# Substitutions in a nanobody designed against a Luteococcus NTF2 family protein

The target is a nuclear transport factor 2 (NTF2) family protein from Luteococcus.

Target sequence: MTGLEQEGAGEQQELVELNRRIGEAESAADRDFFEALLCEQFVMQRPTGRLDDRAALLDGLATGAVRRTEQVKVQTFGERRAVVTCLVTKWQETEGGATGPGADAACFHNLRVFIRDGHAAPWRLLAWLNEPHPTR

Starting nanobody, numbered sequentially along the chain: QVKLQESGGGLVQPGESLTLSCAVSVRMSNVIYSGWYRQAPGKQREMVASISINGITNYLDSVKGRFTVSRDNTKNTVKLQMNSLKPEDTAIYYCNALVERASDEDPYWGQGTQVTVSS

Predicted structure:
């Protein structure tokens, strides 16, 4: 295993973990996480087609939902750009402490565009498309 | 506050039809998904039919071809046309909707309407 092969696998795993953390940060309403992550020119297309900017995402953060991120797929374009897709299942915690999604969970297909200034720089989120995925 | 109100339930004979209606208190352009679930006594709630904002529908296998879900954006309603009803369709039917508000999406549920198909 060469050092270059380990670095490539490490970068892919870094983006996988970052995208799982996004769901956790949403559920925690972690404003500091998103303030560090989002580009100033960030744009998000909501499932209705509404375009939200950085401020709208930050102002809309709320606790109460649980999220599970799955099927994270990463494609890099050089060292400074990446596209990530994933499936996020969102549901409300039950009062009995039971976990896991019920039949009424909401599911979304996500596409996220990340950029960074160079290999050693942190990834920043430039764009986020959120599409409804029918619950079966 | 988002409110969903079902109507149209009742007692029918096998082979008859019913139309359930769900009045939605918000503009349908904010409703990402809507549809119908049912729960029979002693059983878990199950999805019967759903319709997305883009008109894509999904159905429980046992109701395909008999039930049709639709949305009417001008009347702010979601409907379930139930044809060829069978005793196993007996249940409380719930309307649900996933509604986008501000920067979040939340599910809402109606109180349910009873459908009884006598044997």
């Amino acid at each position: 295993m060469t050092g270059l092969e380990q670095e490539g696998a490490g970068e892919q795993q870094e983006l996988v973990e970052l995208n799982r953390r996004i769901g956790e940060a949403e559920s925690a309403a972690d404003r500091d996480f998103f303030e560090a992550l989002l580009c100033e020119q960030f744009v998000m297309q909501r499932p209705t087609g509404r375009l939200d900017d950085r401020a709208a995402l930050l102002d809309g953060l709320a606790t109460g939902a649980v999220r599970r991120t799955e099927q994270v797929k990463v494609q890099t374009f050089g060292e400074r750009r990446a596209v990530v897709t994933c499936l996020v299942t969102k549901w409300q915690e039950t009062e009995g402490g039971a976990t896991g999604p019920g039949a009424d969970a909401a599911c979304f297909h996500n596409l996220r565009v990340f950029i960074r200034d160079g290999h050693a720089a942190p990834w920043r989120l430039l764009a986020w498309l959120n599409e409804p995925h029918p619950t079966r | 506050q988002v409110k969903l109100q079902e109507s149209g339930g009742g007692l029918v004979q096998p082979g008859e039809s019913l139309t359930l209606s769900c009045a939605v208190s918000v503009r349908m352009s904010n409703v990402i998904y809507s549809g119908w679930y049912r729960q029979a006594p002693g059983k878990q709630r199950e999805m019967v039919a759903s319709i997305s904002i883009n008109g894509i529908t999904n159905y429980l296998d046992s109701v395909k071809g008999r039930f049709t879900v639709s949305r009417d954006n001008t009347k702010n309603t979601v409907k379930l046309q139930m044809n060829s009803l069978k005793p196993e369709d007996t249940a409380i039917y719930y309307c649900n909707a996933l509604v986008e508000r501000a920067s979040d999406e939340d599910p809402y549920w109606g109180q349910g309407t009873q459908v009884t198909v006598s044997s």

All structures and effects on binding are computed predictions, not measurements.

## Trial 1: Y33R and N58D

Y33R in CDR1 replaces a tyrosine lying against target H133 and P134, and N58D in CDR2 replaces an asparagine touching P134. The prediction flags a possible affinity gain, and the variant becomes the parent.

Binder R33 hydrogen-bonds to the target H133 backbone and rests against R136, while binder D58 only grazes target T135. The new hydrogen bond may help, but this trial cannot separate the two substitutions.

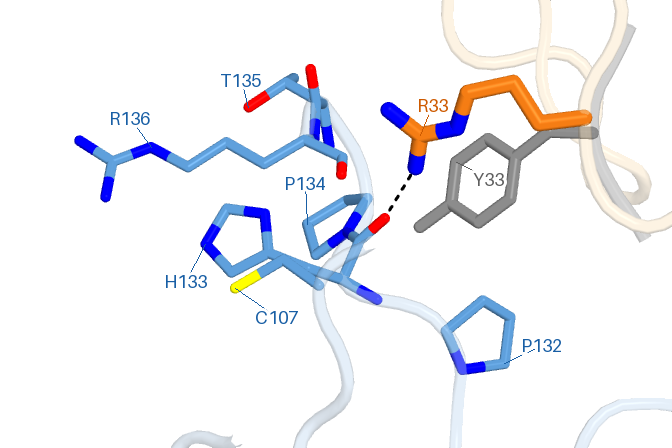
Y33R near target H133, P134 and R136, with the old side chain gray, the new one orange and target residues blue. Each close-up shows one of several predicted models, with close polar atoms joined by dashes; the text counts only contacts that most of the models share.

## Trial 2: R101L

Binder R101, in CDR3, has no persistent contact with the target. According to the model, R101L probably enhances recognition, and it is carried forward.

The leucine has no persistent contact either, so contacts do not explain the gain. Removing a positive charge might suit a site that includes target R46, R50 and K90.

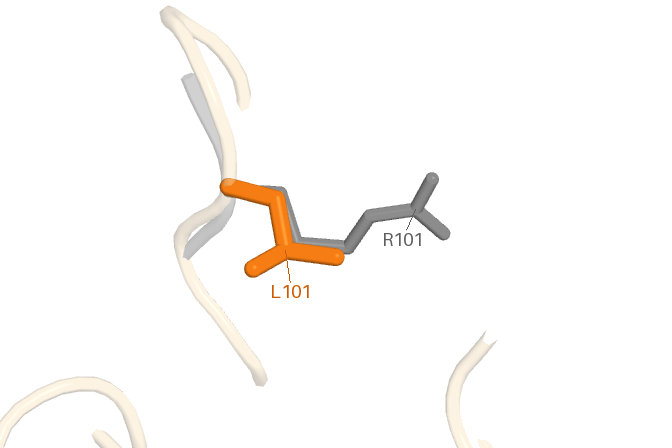
R101L, with no target residue close enough to be drawn.

## Trial 3: I56F

I56F changes a CDR2 residue that sits against target P134. Predicted binding holds steady, and the parent is kept.

The phenylalanine meets the same proline and nothing else, so its larger surface appears to go unused.

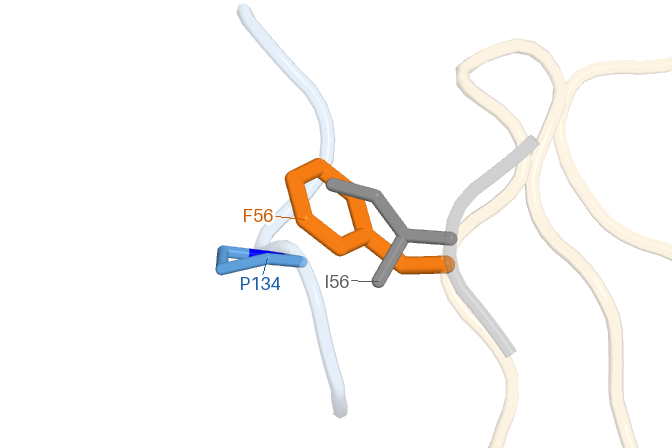
I56F beside target P134.

## Trial 4: I32L and L98I

Binder I32, in CDR1, lies against target P47 and P132, and binder L98, in CDR3, against target A106. With I32L and L98I, the modelled binder engages the target far less strongly than the parent does, and both substitutions are dropped.

The model cannot place this variant reliably. Both substitutions preserve size and hydrophobicity but move the side-chain branch, suggesting that shape matters at one or both positions.

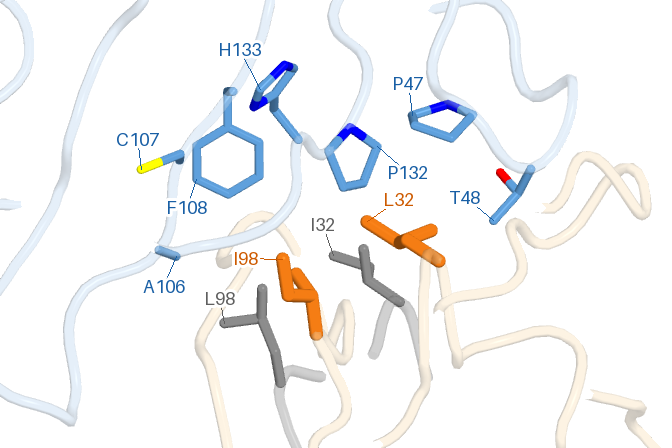
I32L and L98I with target P47, P132, A106 and F108.

## Trial 5: E100A

E100A removes a CDR3 glutamate that forms a salt bridge with target R50, hydrogen-bonds to the side chain and backbone of T48, and lies against R46 and T48. The variant is predicted to bind far less avidly than the parent and is discarded.

No dependable binding arrangement emerges. Alanine can supply neither the charge nor the side-chain hydrogen bonds, which probably help anchor CDR3.

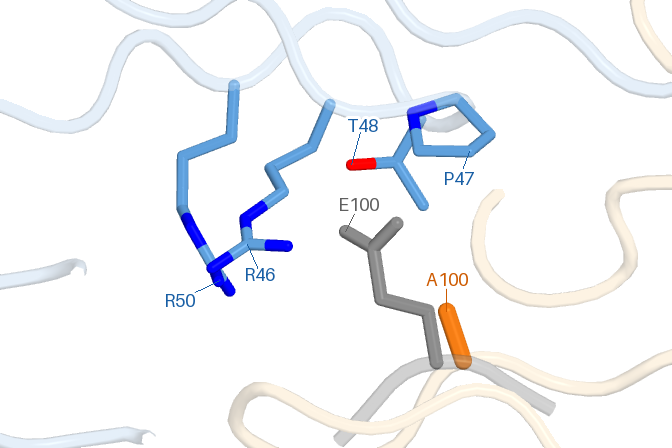
E100A with target R46, T48 and R50.

## Trial 6: S52L

S52L alters a CDR2 serine that makes no lasting contact with the target. A large enhancement of predicted binding follows, and this variant becomes the parent.

The leucine nestles against target P132, H133 and P134, probably covering a ring-rich, largely nonpolar surface that serine leaves open. Neighboring contacts shift too. Binder R33 trades hydrogen bonds to the target H133 and R136 backbones for bonds to the target D104 and A105 backbones. Binder Y37 gains contact with target D104, while binder I53 leaves target T48.

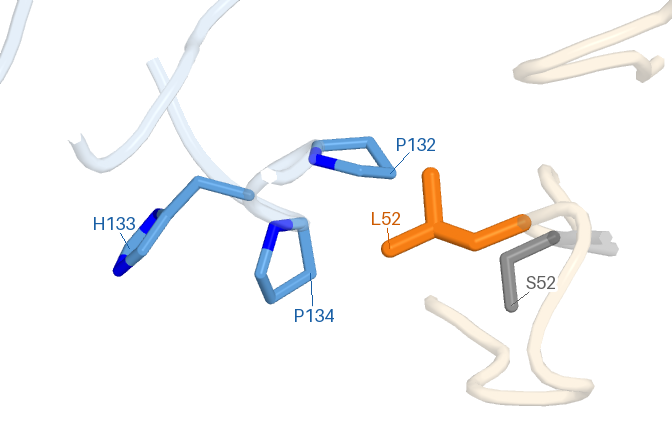
S52L with target P132, H133 and P134.

## Trial 7: I56L

In the new parent, binder I56 only brushes target P134. I56L is flagged as possibly neutral for predicted affinity and is not adopted.

Leucine brushes the same proline, and binder E105 loses contact with target P47 at no evident cost. Position 56 seems too peripheral for branching to matter.

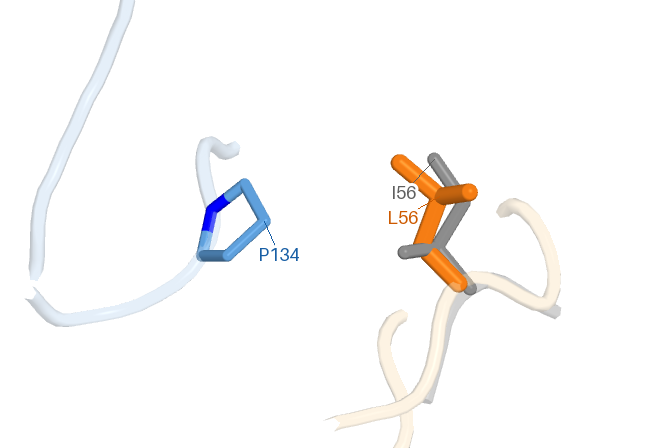
I56L beside target P134.

## Trial 8: E100D

E100D shortens by one carbon the binder glutamate that engages target R46, T48 and R50. The model indicates that recognition probably remains intact, and the parent stays.

Aspartate keeps the R50 salt bridge and still touches T48, but loses the T48 hydrogen bonds and the R46 contact. Binder Y37, L98 and S103 also lose interactions with target A103, A106 and R46, respectively. Set beside E100A, this tolerance suggests that the negative charge matters more than the hydrogen bonds.

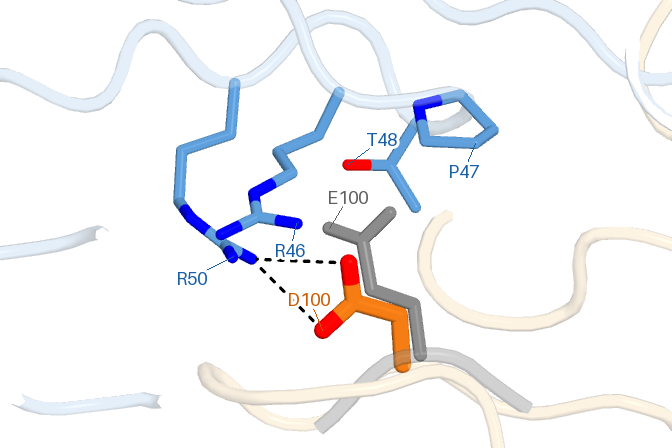
E100D with target R46, T48 and R50.

## Trial 9: L52V

L52V changes the binder leucine that spans target P132, H133 and P134. Looser binding is predicted, so leucine is retained.

Valine touches both prolines but misses H133. Hydrophobicity alone seems insufficient here, and leucine's extra reach probably completes the fit.

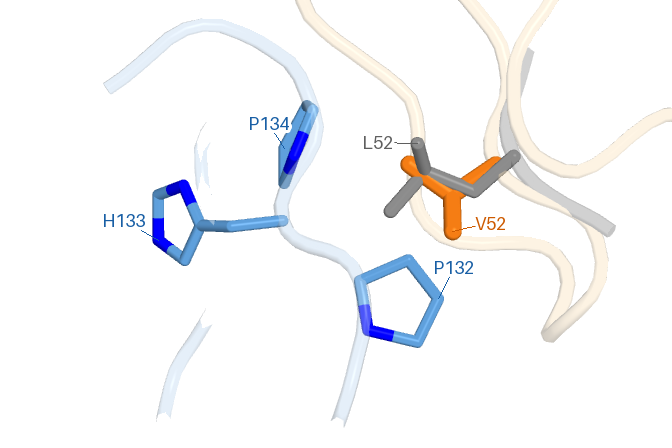
L52V with target P132, H133 and P134.

## Trial 10: I56R and L98F

I56R replaces a binder residue at the edge of target P134, and L98F replaces one resting on target A106. In the model, the variant engages the target much less strongly than the parent, and neither substitution is kept.

Binder R56 lies against target P134, and binder F98 spreads across target D104, A105 and A106. Binder R33 loses its hydrogen bond to the target D104 backbone, and binder Y37 loses contact with that residue. The phenyl ring may crowd this target loop, although the added charge at position 56 could also be responsible.

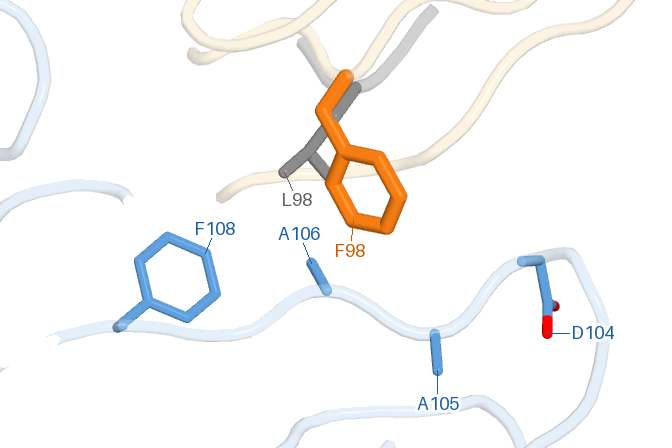
L98F with target D104, A105, A106 and F108.

## Trial 11: E100T

E100T puts a short, neutral, polar side chain in place of the binder glutamate that pairs with target R50 and hydrogen-bonds to T48. The variant is expected to bind less avidly than the parent and is set aside.

Threonine makes only slight contact with T48 and cannot form the salt bridge. Binder S103 also loses its hydrogen bond to target D52, and binder E105 its links to target R46 and P47. Together, the alanine, aspartate and threonine variants point to a need for a carboxylate here.

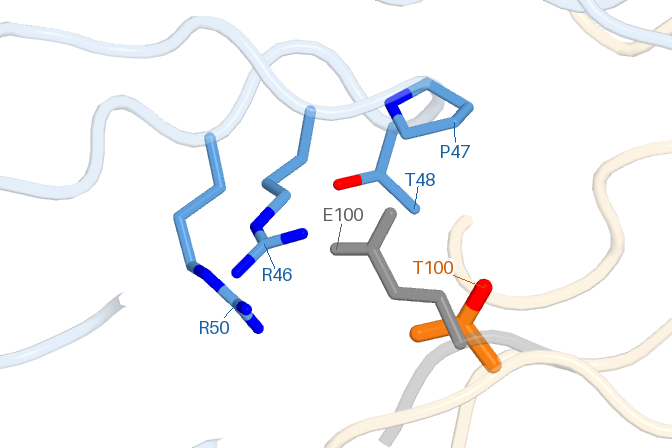
E100T with target R46, T48 and R50.

## Trial 12: N30D and I56L

N30D in CDR1 and I56L in CDR2 change residues that only skim target T48 and P134, respectively. The pair has no net effect on predicted binding, and the parent is unchanged.

Binder D30 still skims target T48, binder L56 has no regular contact, and binder I53 regains contact with T48. Both substituted positions apparently contribute little at the rim of the interface.

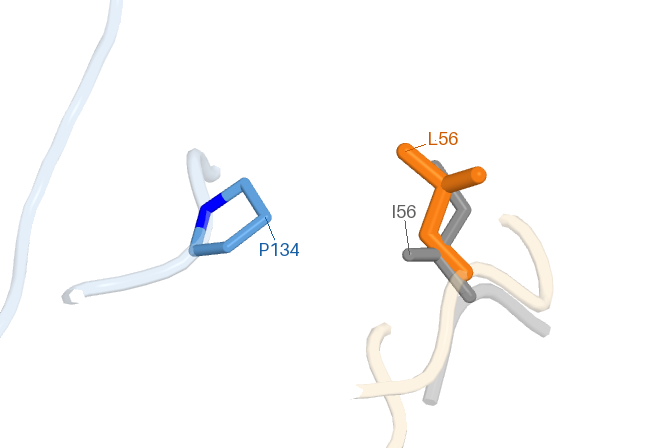
I56L near target P134.

## Trial 13: E105R

E105R reverses the charge of a CDR3 residue that forms salt bridges with target R46 and K90, lies against P47 and F108, and hydrogen-bonds to K90 through its own backbone. The prediction flags a possible large loss of affinity, so the glutamate stays.

Arginine keeps the nonpolar contacts and the backbone bond, and adds a hydrogen bond to target N130. However, it puts positive charge beside R46 and K90, and that repulsion probably outweighs the additions. Binder E100 also loses its hydrogen bonds to target T48, and binder L98 leaves target A106.

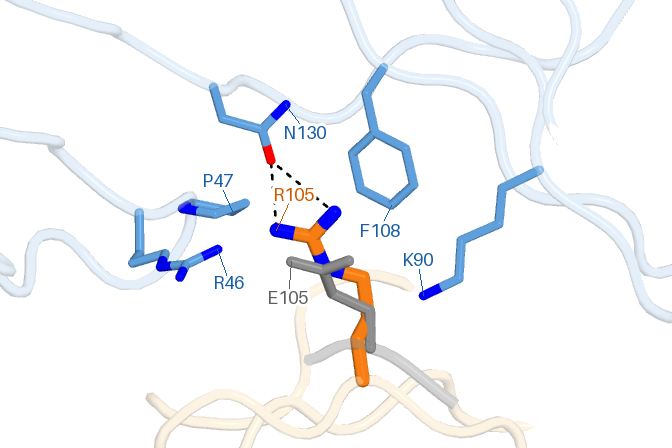
E105R with target R46, K90, F108 and N130.

## Trial 14: L52S and D58N

L52S and D58N restore two starting residues, replacing the leucine on target P132, H133 and P134 and the aspartate that grazes P134. According to the model, the pair probably impairs recognition, and it is not carried forward.

Binder S52 has no lasting contact, and binder N58 just reaches target T135. Binder R33 shifts from the target D104 backbone to that of R136, and binder Y37 leaves target D104. This largely undoes the changes of trial 6, consistent with loss of the leucine being the cause.

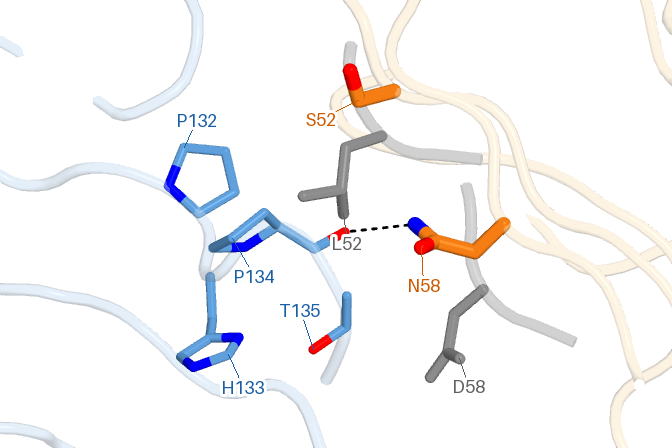
L52S and D58N with target P132, H133, P134 and T135.

## Trial 15: D58N

D58N alone removes the charge from the binder residue that grazes target P134. Predicted binding stays level, and the parent keeps D58.

Asparagine makes only faint contact with target T135 and R136. This result points to L52S as the source of the loss in trial 14. It also hints that Y33R drives the gain in trial 1, although that substitution is never tested alone.

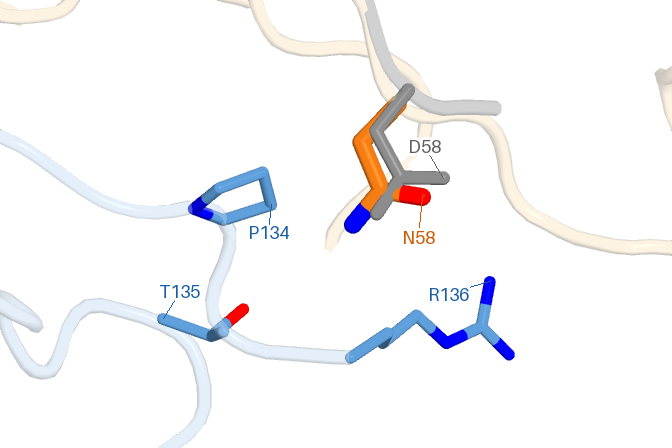
D58N with target P134, T135 and R136.

## Trial 16: I32N

I32N makes polar the CDR1 residue that sits against target P47 and P132. The modelled variant engages the target far less strongly than the parent and is dropped.

The binder docks differently, with N32 touching and hydrogen-bonding to target T48. The nonpolar contact with the two prolines probably helps set the binder's orientation, and the new hydrogen bond does not appear to compensate for its loss.

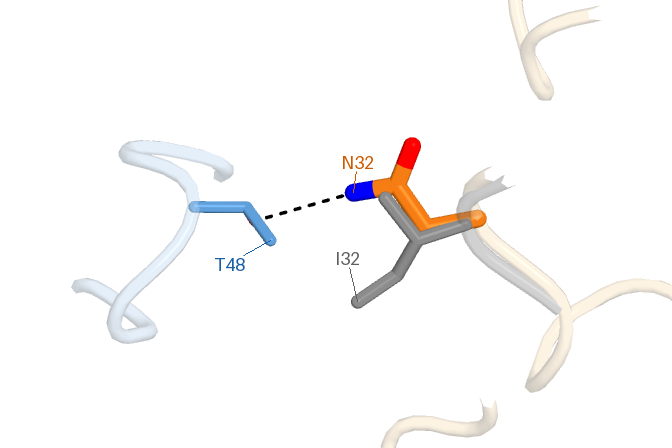
I32N near target T48, with the old binder laid onto the new pose.

## Final design and what the target favors

The best design overall is the parent from trial 6, carrying Y33R, S52L, N58D and R101L. It is predicted to bind far better than the starting nanobody, with a confidently modelled interface.

Final sequence: QVKLQESGGGLVQPGESLTLSCAVSVRMSNVIRSGWYRQAPGKQREMVASILINGITDYLDSVKGRFTVSRDNTKNTVKLQMNSLKPEDTAIYYCNALVELASDEDPYWGQGTQVTVSS

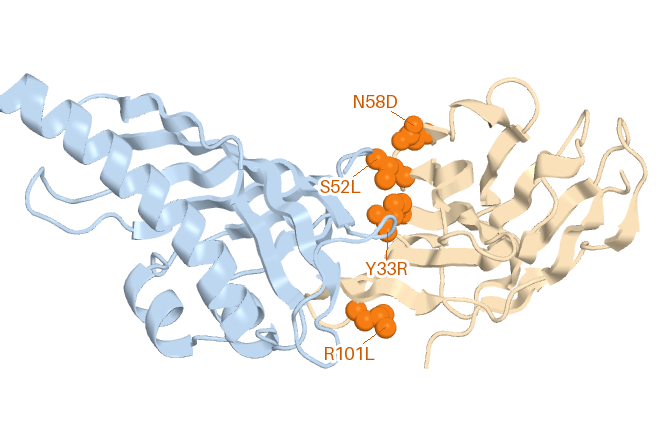
The final complex, with the target pale blue, the binder pale orange and side chains that differ from the start as orange spheres.

The predictions favor acidic CDR3 side chains facing the target's basic residues. Binder position 100 takes glutamate or aspartate to pair with target R50, and binder E105 pairs with target R46 and K90. Binder D104 also forms salt bridges with target R67 and K90, though it is never varied.

They also favor well-fitted aliphatic side chains on the target's prolines: binder I32 against P47 and P132, and binder L52 across P132, H133 and P134. Binder L98, on target A106, is best left in place, with the caveat that it is only changed in pairs. Binder R33 hydrogen-bonds to the backbone of target D104 and A105, and leucine is preferred to arginine at binder position 101 despite making no lasting contact. Binder positions 30, 56 and 58 tolerate modest changes.

The changes to avoid, according to the predictions, are a neutral residue at binder position 100, a positive one at 105, a polar one at 32, and a side chain shorter than leucine at 52.